Scientist: The starting design is a 94-residue minibinder against a Vibrio type IV toxin-antitoxin system AbiEi family antitoxin, possibly just one domain of it.

Target: HQVTTYPPVDNWEDILLQPGDVWGGEVAATQLTKYNHPHEILLFSRHQPVKYSIGHKELPPLKVIKPFWRESLKIAKPALVLLTMAELLLSKDARNREVAYLINDKYGEFNTLPL

Starting binder: GKVVRFVFKVNLSEEEIEDLASALAGALARRIESEENEVEDSRFTFTASDGIITLFYEVKDKNGKSVSLRLEYDSDTKLLSFDFSDDGRFFRLN

Computed backbone of the complex, before any changes:
Amino acid sequence: HQVTTYPPVDNWEDILLQPGDVWGGEVAATQLTKYNHPHEILLFSRHQPVKYSIGHKELPPLKVIKPFWRESLKIAKPALVLLTMAELLLSKDARNREVAYLINDKYGEFNTLPL
Amino acid sequence: GKVVRFVFKVNLSEEEIEDLASALAGALARRIESEENEVEDSRFTFTASDGIITLFYEVKDKNGKSVSLRLEYDSDTKLLSFDFSDDGRFFRLN
Repeated sequence: HQVTTYPPVDNWEDILLQPGDVWGGEVAATQLTKYNHPHEILLFSRHQPVKYSIGHKELPPLKVIKPFWRESLKIAKPALVLLTMAELLLSKDARNREVAYLINDKYGEFNTLPL
Repeated sequence: GKVVRFVFKVNLSEEEIEDLASALAGALARRIESEENEVEDSRFTFTASDGIITLFYEVKDKNGKSVSLRLEYDSDTKLLSFDFSDDGRFFRLN
């Protein structure tokens, strides 16, 4: 699974994504929670997103991954929530674990036992 | 290792579950690769019986530390559980 890195985007919030593109990781977490600002900009895309990525060099780069799911699938919100939680829990950033718990509080049916 | 469980009540088709499993496996594999750890072994299992779908994915590094994801969906109750386990090698709590 290869990550392709592109120059930064100035304001990911204003980008109109192409069909099938989905923000992932910390960006998706920000969209779901409206909490925190992403330090990593991750996009799942089968397209060439170079047109968006003309931002300032000091901003984090745009990381693009080809989706692991089939092109015919429209990733449903429960699946997006679960994928985002997995990406946050797998991050080295302890703040991302906290955000994963916030997502669970907002979208989960039952509480979990934190370790 | 530490285990965290999340539970959701959702209505998902078998196709949606399979694609979610692929996405989760990809996210796990990508994380291991991006951390520059050498993946020594990985396991993926899928079972479907009596309306219960179980997915398990585990990746071990060269030091024997593992990260795993377990997803179980019961189509009768519409309950999906997602278990995450991390031996602490890749994720530090500060």

How does it sit?

Colleague: All the structures and binding outcomes here come from a prediction model, with nothing measured. The binder's first strand pairs with the target backbone at Glu109. Its first helix and fifth strand cover a hydrophobic target helix bearing Leu82, Leu83, Leu89 and Leu90, with salt bridges to target Arg70, Glu87 and Lys92 around the edge. Each step makes substitutions in the incumbent, the best binder so far.

Scientist: What do Val3Arg in the first strand and Leu28Phe in the first helix do?

Colleague: The score is about level, so the starting design stays. Binder position 3 only grazes the target's tail with either side chain. Phe28 meets target Leu90 more fully than leucine does, without evident benefit.

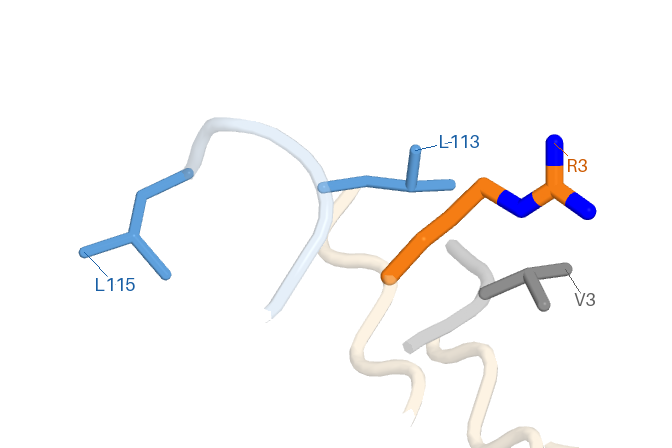
Val3Arg near target Leu113 and Leu115, with the old side chain gray, the new one orange and target residues blue. Only one of the repeated predictions is pictured each time, with dashes for its possible hydrogen bonds; some don't hold up in repeat predictions, and the text doesn't count them.

Scientist: And Leu20Arg in the helix, with Asp86Gln in the fifth strand?

Colleague: That is computed to be unfavorable, and the variant cannot be placed reliably. Binder Leu20 rests against target Ala79 and Leu82, while Asp86 has no consistent partner. Burying a charge in that nonpolar patch is a plausible cause, though neither substitution is isolated.

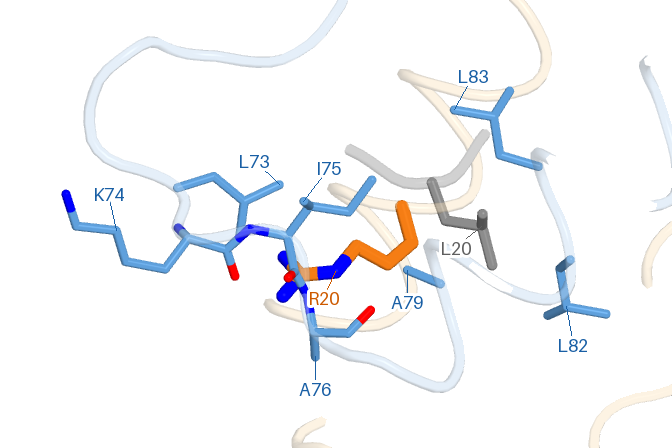
Leu20Arg laid onto the earlier design's pose, near target Ala79, Leu82 and Leu83.

Scientist: What about Ala23Trp with Phe82Ile?

Colleague: The calculation disfavors them, again leaving the pose uncertain. The binder's helical Ala23 fits against target Trp69 and Leu83, where tryptophan may lack room. In the fifth strand, isoleucine may cover target Leu82 and Ala86 less well than phenylalanine. Either could be responsible.

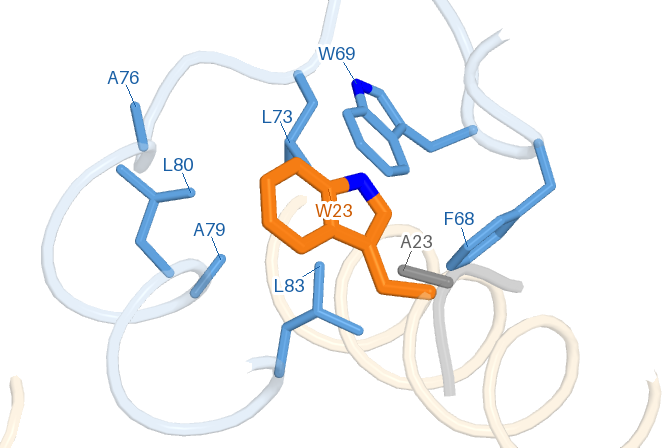
Ala23Trp among target Phe68, Trp69 and Leu83.

Scientist: Suppose the helix swaps its acids, with Glu15Asp and Asp19Glu?

Colleague: The pair is computed to be neutral and is not kept. Both salt bridges to target Arg70 disappear, though binder Glu19 still lies against target Trp69 and Leu73, and Arg5 gains a backbone hydrogen bond to target Thr112. Those bridges appear dispensable, or their loss is offset.

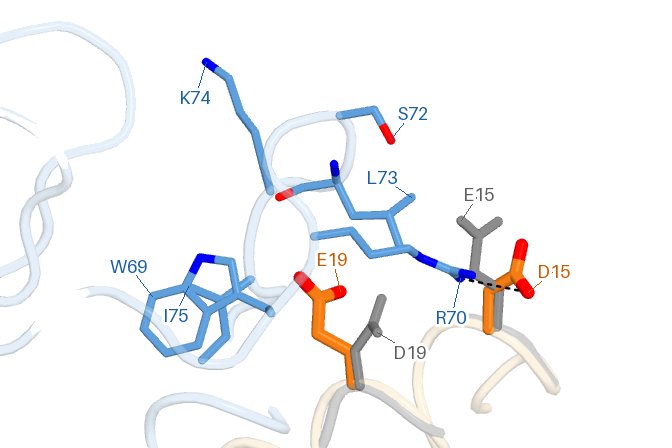
Asp19Glu and Glu15Asp beside target Trp69, Arg70 and Leu73.

Scientist: How does Lys2Ile fare, at the start of the first strand?

Colleague: It roughly ties with the incumbent, which stays. The lysine brushes target Leu115, and the isoleucine brushes target Arg97 and Tyr101. Such a peripheral position probably offers little surface to bury.

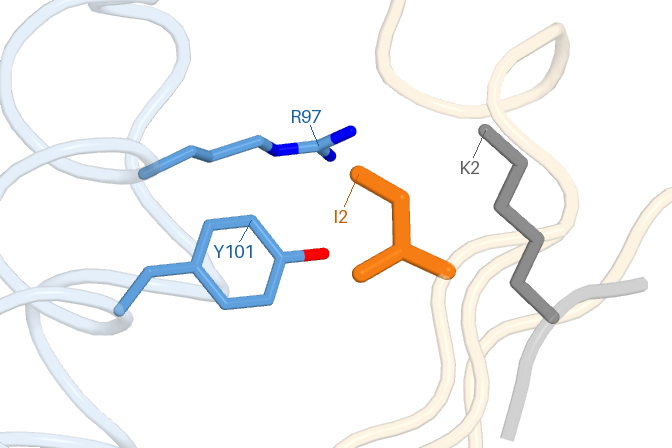
Lys2Ile near target Arg97 and Tyr101, with the old binder laid onto the new pose.

Scientist: What happens with Arg30Phe in the helix and Asp86Glu?

Colleague: This step is favored by the calculation and becomes the incumbent. Binder Arg30 touches target Ile65 and forms a salt bridge with target Glu87. Phe30 instead nestles among target His1, Val3, Leu42, Ile65 and Phe68, a largely nonpolar pocket suited to a ring. The longer Glu86 reaches target Arg97 for a salt bridge, and binder Arg31 gains one with target Glu40. Both substitutions may contribute.

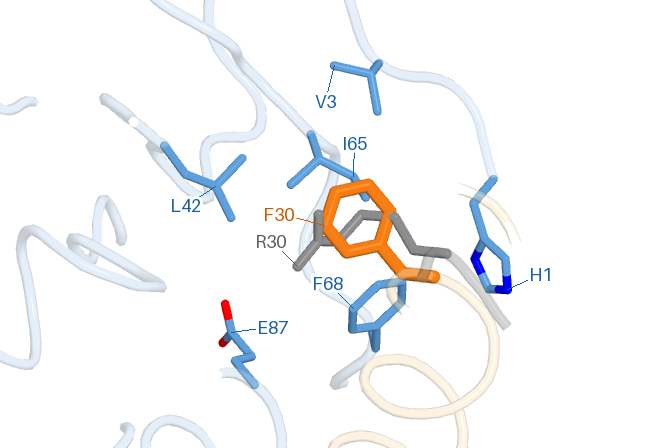
Arg30Phe among target His1, Val3, Leu42, Ile65 and Phe68.

Scientist: Then what of Phe30Arg with Glu86Tyr?

Colleague: That is inferior by the score. Binder Arg30 recovers its bridge to target Glu87 but loses target His1, Val3 and Leu42. Uncharged Tyr86 merely skims target Arg97. Both new features are lost together, so their separate worth remains unknown.

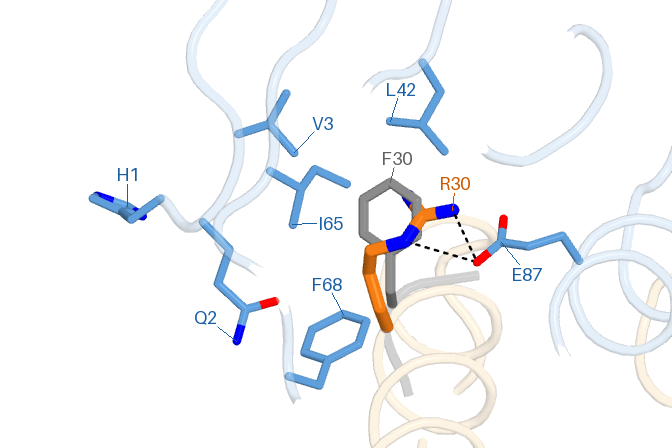
Phe30Arg near target Ile65, Phe68 and Glu87.

Scientist: What does Phe8Gln do in the first strand?

Colleague: The calculation is about indifferent, and the incumbent stands. The side chain trades contact with target Leu82 for target Pro78, suggesting that this position does not require an aromatic ring.

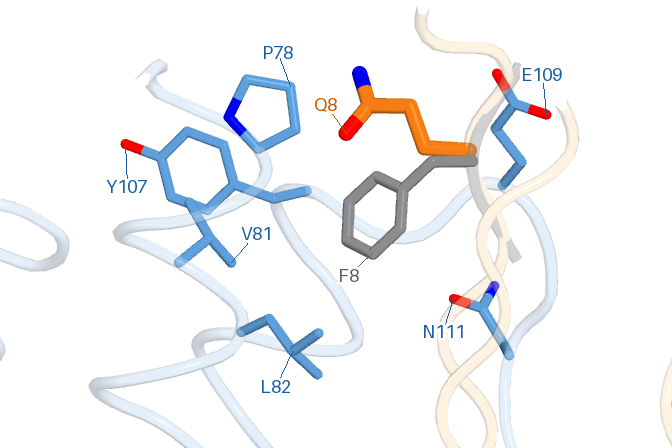
Phe8Gln beside target Pro78 and Leu82.

Scientist: And Phe6Asn in that strand, with Glu35Asn in the helix?

Colleague: They are computed to make little difference, so neither is kept. Binder Phe6 lies against target Met85 and Asn104, whereas Asn6 hydrogen-bonds to that asparagine. Asn35 keeps the glutamate's contact with target Lys92 and adds a hydrogen bond to the backbone of target Leu90. Polar bonds may be replacing lost packing.

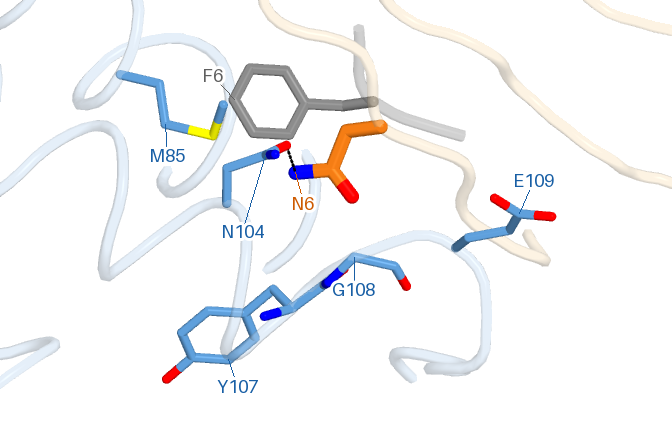
Phe6Asn near target Met85 and Asn104.

Scientist: How about Phe6Val?

Colleague: It is about equal by the score, leaving the incumbent in place. Valine keeps target Met85 and exchanges target Asn104 for Leu82, so a smaller nonpolar group seems adequate.

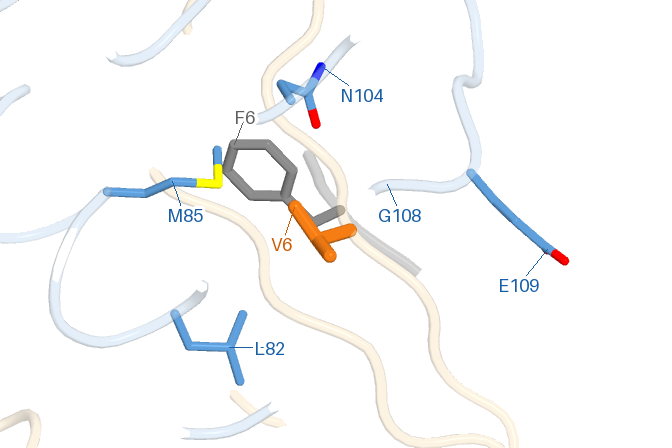
Phe6Val near target Leu82, Met85 and Asn104.

Scientist: What comes of Glu15Gln and Ala27Ser, both in the helix?

Colleague: The calculation shows no real preference, and they are dropped. Binder Gln15 still touches target Arg70, without the salt bridge. Ser27 stays against target Phe68 and adds a hydrogen bond to target Glu87. The effects could be small or could cancel.

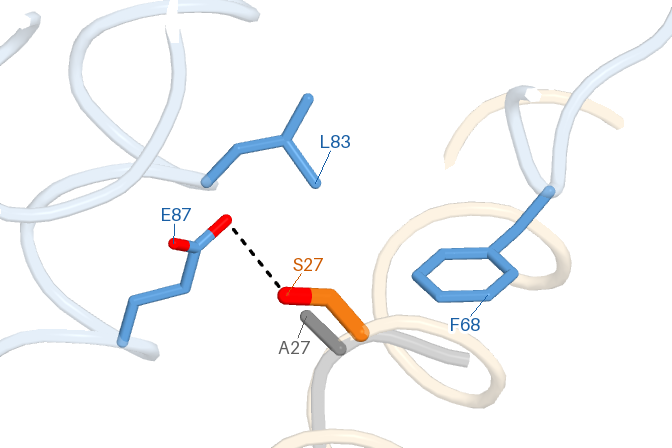
Ala27Ser beside target Phe68 and Glu87.

Scientist: And Lys2Met with Phe6Ala?

Colleague: Another near tie by the score, with the incumbent unchanged. Binder position 2 moves from target Tyr101 to Arg97, and Ala6 only grazes target Met85, Asn104 and Thr112. Apparently the ring at position 6 contributes little, although binder Phe8 may compensate by reaching target Tyr107 and Gly108.

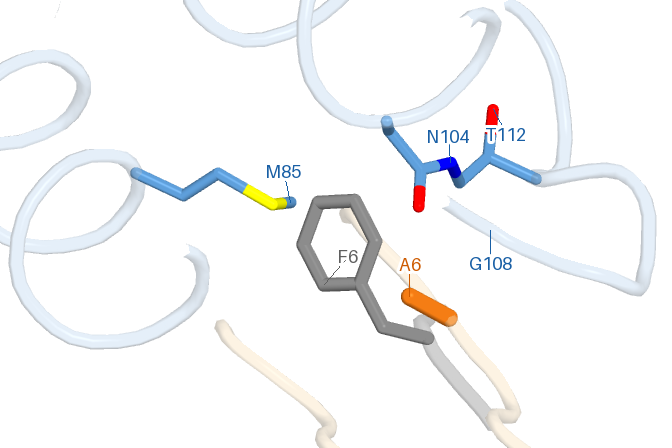
Phe6Ala near target Met85, Asn104 and Thr112.

Scientist: What if Phe6Asn and Phe8Gln come together?

Colleague: The combination is computed to be strongly favorable and becomes the incumbent. Binder Asn6 touches target Leu82 and Met85 and hydrogen-bonds to target Asn104 and the backbone of target Tyr107. Gln8 contacts both Pro78 and Leu82 of the target, and binder Arg5 gains a backbone hydrogen bond to target Asn104. Neither substitution helped in its earlier setting, so I infer cooperation: removing both rings may let the strand settle where its polar groups find partners.

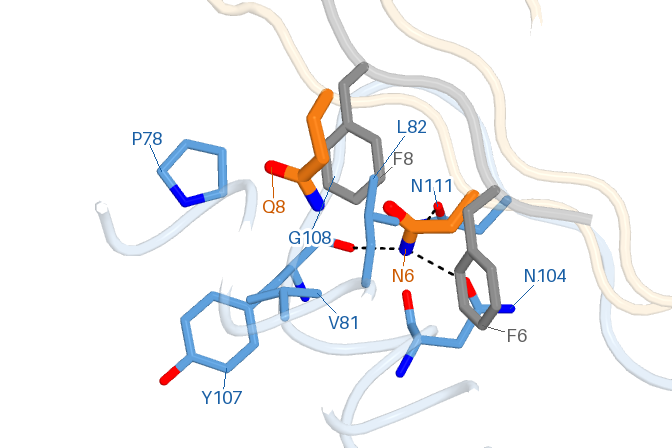
Phe6Asn and Phe8Gln near target Pro78, Leu82, Asn104 and Tyr107.

Scientist: How do Asn6Asp and Asn94Glu, at the binder's end, compare?

Colleague: They are far inferior by the score. Binder Asp6 retains target Leu82 but loses the hydrogen bonds to target Asn104 and Tyr107, and Arg5's backbone bond goes too. Position 94 has no stable contact either way. That points to position 6, without proving it: aspartate lacks the amide's hydrogen bond donor and brings charge beside nonpolar residues.

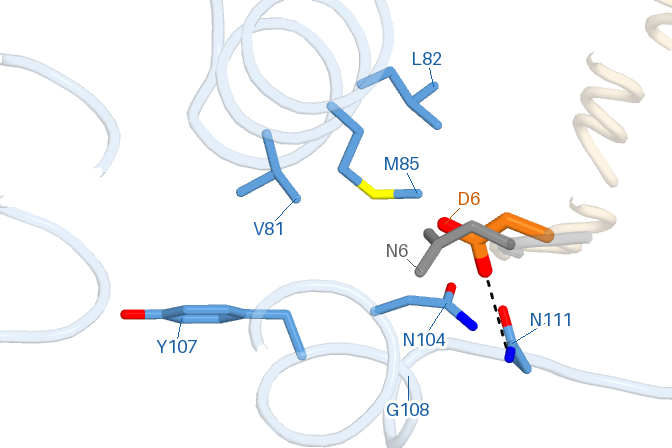
Asn6Asp near target Leu82, Asn104 and Tyr107.

Scientist: What about Lys2Ala with Phe30Tyr?

Colleague: The calculation disfavors this step. Binder position 2 remains marginal. Tyr30 keeps target Val3, Ile65 and Phe68 but loses His1, and binder Asn6 loses its bond to target Tyr107. Since other substitutions at position 2 were tolerated, I suspect the hydroxyl fits the pocket poorly.

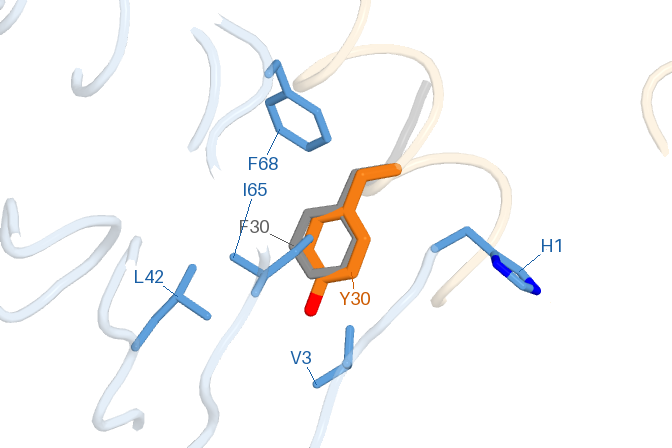
Phe30Tyr among target His1, Val3, Ile65 and Phe68.

Scientist: And Asp19Asn with Phe82Leu?

Colleague: These are computed to be unfavorable. Binder Asn19 loses the aspartate's contact with target Trp69 and its hydrogen bond to the backbone of target Arg70. The new leucine at binder position 82 touches target Leu82 but no longer Ala86. Both steps that shrink this ring fare worse, though each includes another substitution.

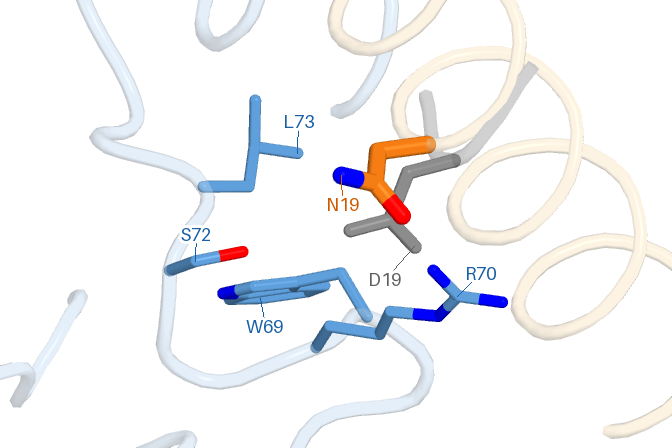
Asp19Asn beside target Trp69, Arg70 and Leu73.

Scientist: What does Phe91Leu do, in the binder's terminal loop?

Colleague: It is superior by the score and is carried forward. Both side chains lie against target Leu90, and binder Leu79 gains contact with target Glu109. Leucine may fit more comfortably, but the contacts don't really explain the improvement.

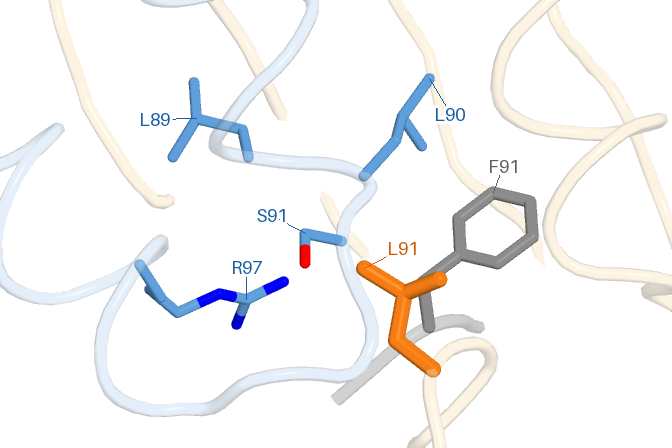
Phe91Leu near target Leu89 and Leu90.

Scientist: What about Arg5Trp in the first strand with Glu86Ile?

Colleague: The calculation strongly disfavors them, and the binder shifts on the target. Trp5 has no lasting contact, so the backbone bond to target Asn104 is gone. Ile86 touches target Leu89 but cannot form the salt bridge to Arg97. Binder Val4 and Asn6 also lose packing. Either substitution might unseat the strand.

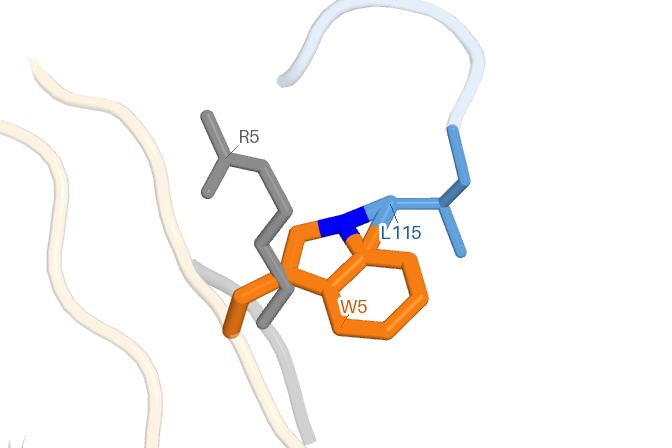
Arg5Trp near target Leu115, with the old binder laid onto the new pose.

Scientist: And Leu24Tyr in the helix?

Colleague: It is computed to be very unfavorable. Tyrosine keeps the leucine's contacts with target Leu82 and Leu83, and even hydrogen-bonds to the backbone of target Ala79 and Leu83. The contacts alone don't explain the drop. Perhaps the bulky, polar ring crowds the middle of the interface.

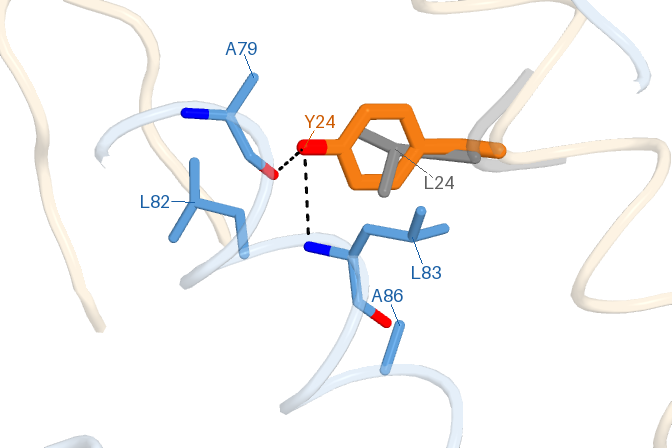
Leu24Tyr against target Ala79, Leu82 and Leu83.

Scientist: Which design comes out best overall?

Colleague: The one carrying Phe6Asn, Phe8Gln, Arg30Phe, Asp86Glu and Phe91Leu. It is far superior to the start by the score, with a confidently predicted interface.

Final binder: GKVVRNVQKVNLSEEEIEDLASALAGALAFRIESEENEVEDSRFTFTASDGIITLFYEVKDKNGKSVSLRLEYDSDTKLLSFDFSEDGRFLRLN

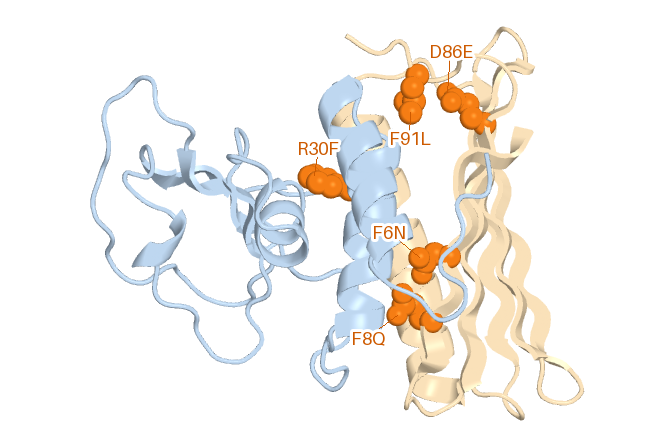
The final complex, with the target pale blue, the binder pale orange and side chains that differ from the start as orange spheres.

Scientist: So what does this target want from a binder?

Colleague: The predictions favor a close-fitting nonpolar center: binder Leu20, Leu24, Phe82 and Phe84 over the target helix from Ala79 to Leu90, small Ala23 against target Trp69, and Leu91 against target Leu90. They favor a plain aromatic ring at binder position 30, in the pocket by target Ile65 and Phe68.

Around that center, they favor the neutral amides Asn6 and Gln8 together, with the first strand hydrogen-bonded to target Asn104, Tyr107 and Glu109. They also favor keeping binder Glu86 opposite target Arg97 and Asp19 by the target's Arg70 loop. Binder positions 2, 3 and 15 appear tolerant.

The clearest thing to avoid is tyrosine at binder position 24. With less certainty, because they come from paired substitutions, the predictions also argue against charge at 6 or 20, tryptophan at 5 or 23, arginine or tyrosine at 30, a smaller side chain at 82 and an uncharged one at 86.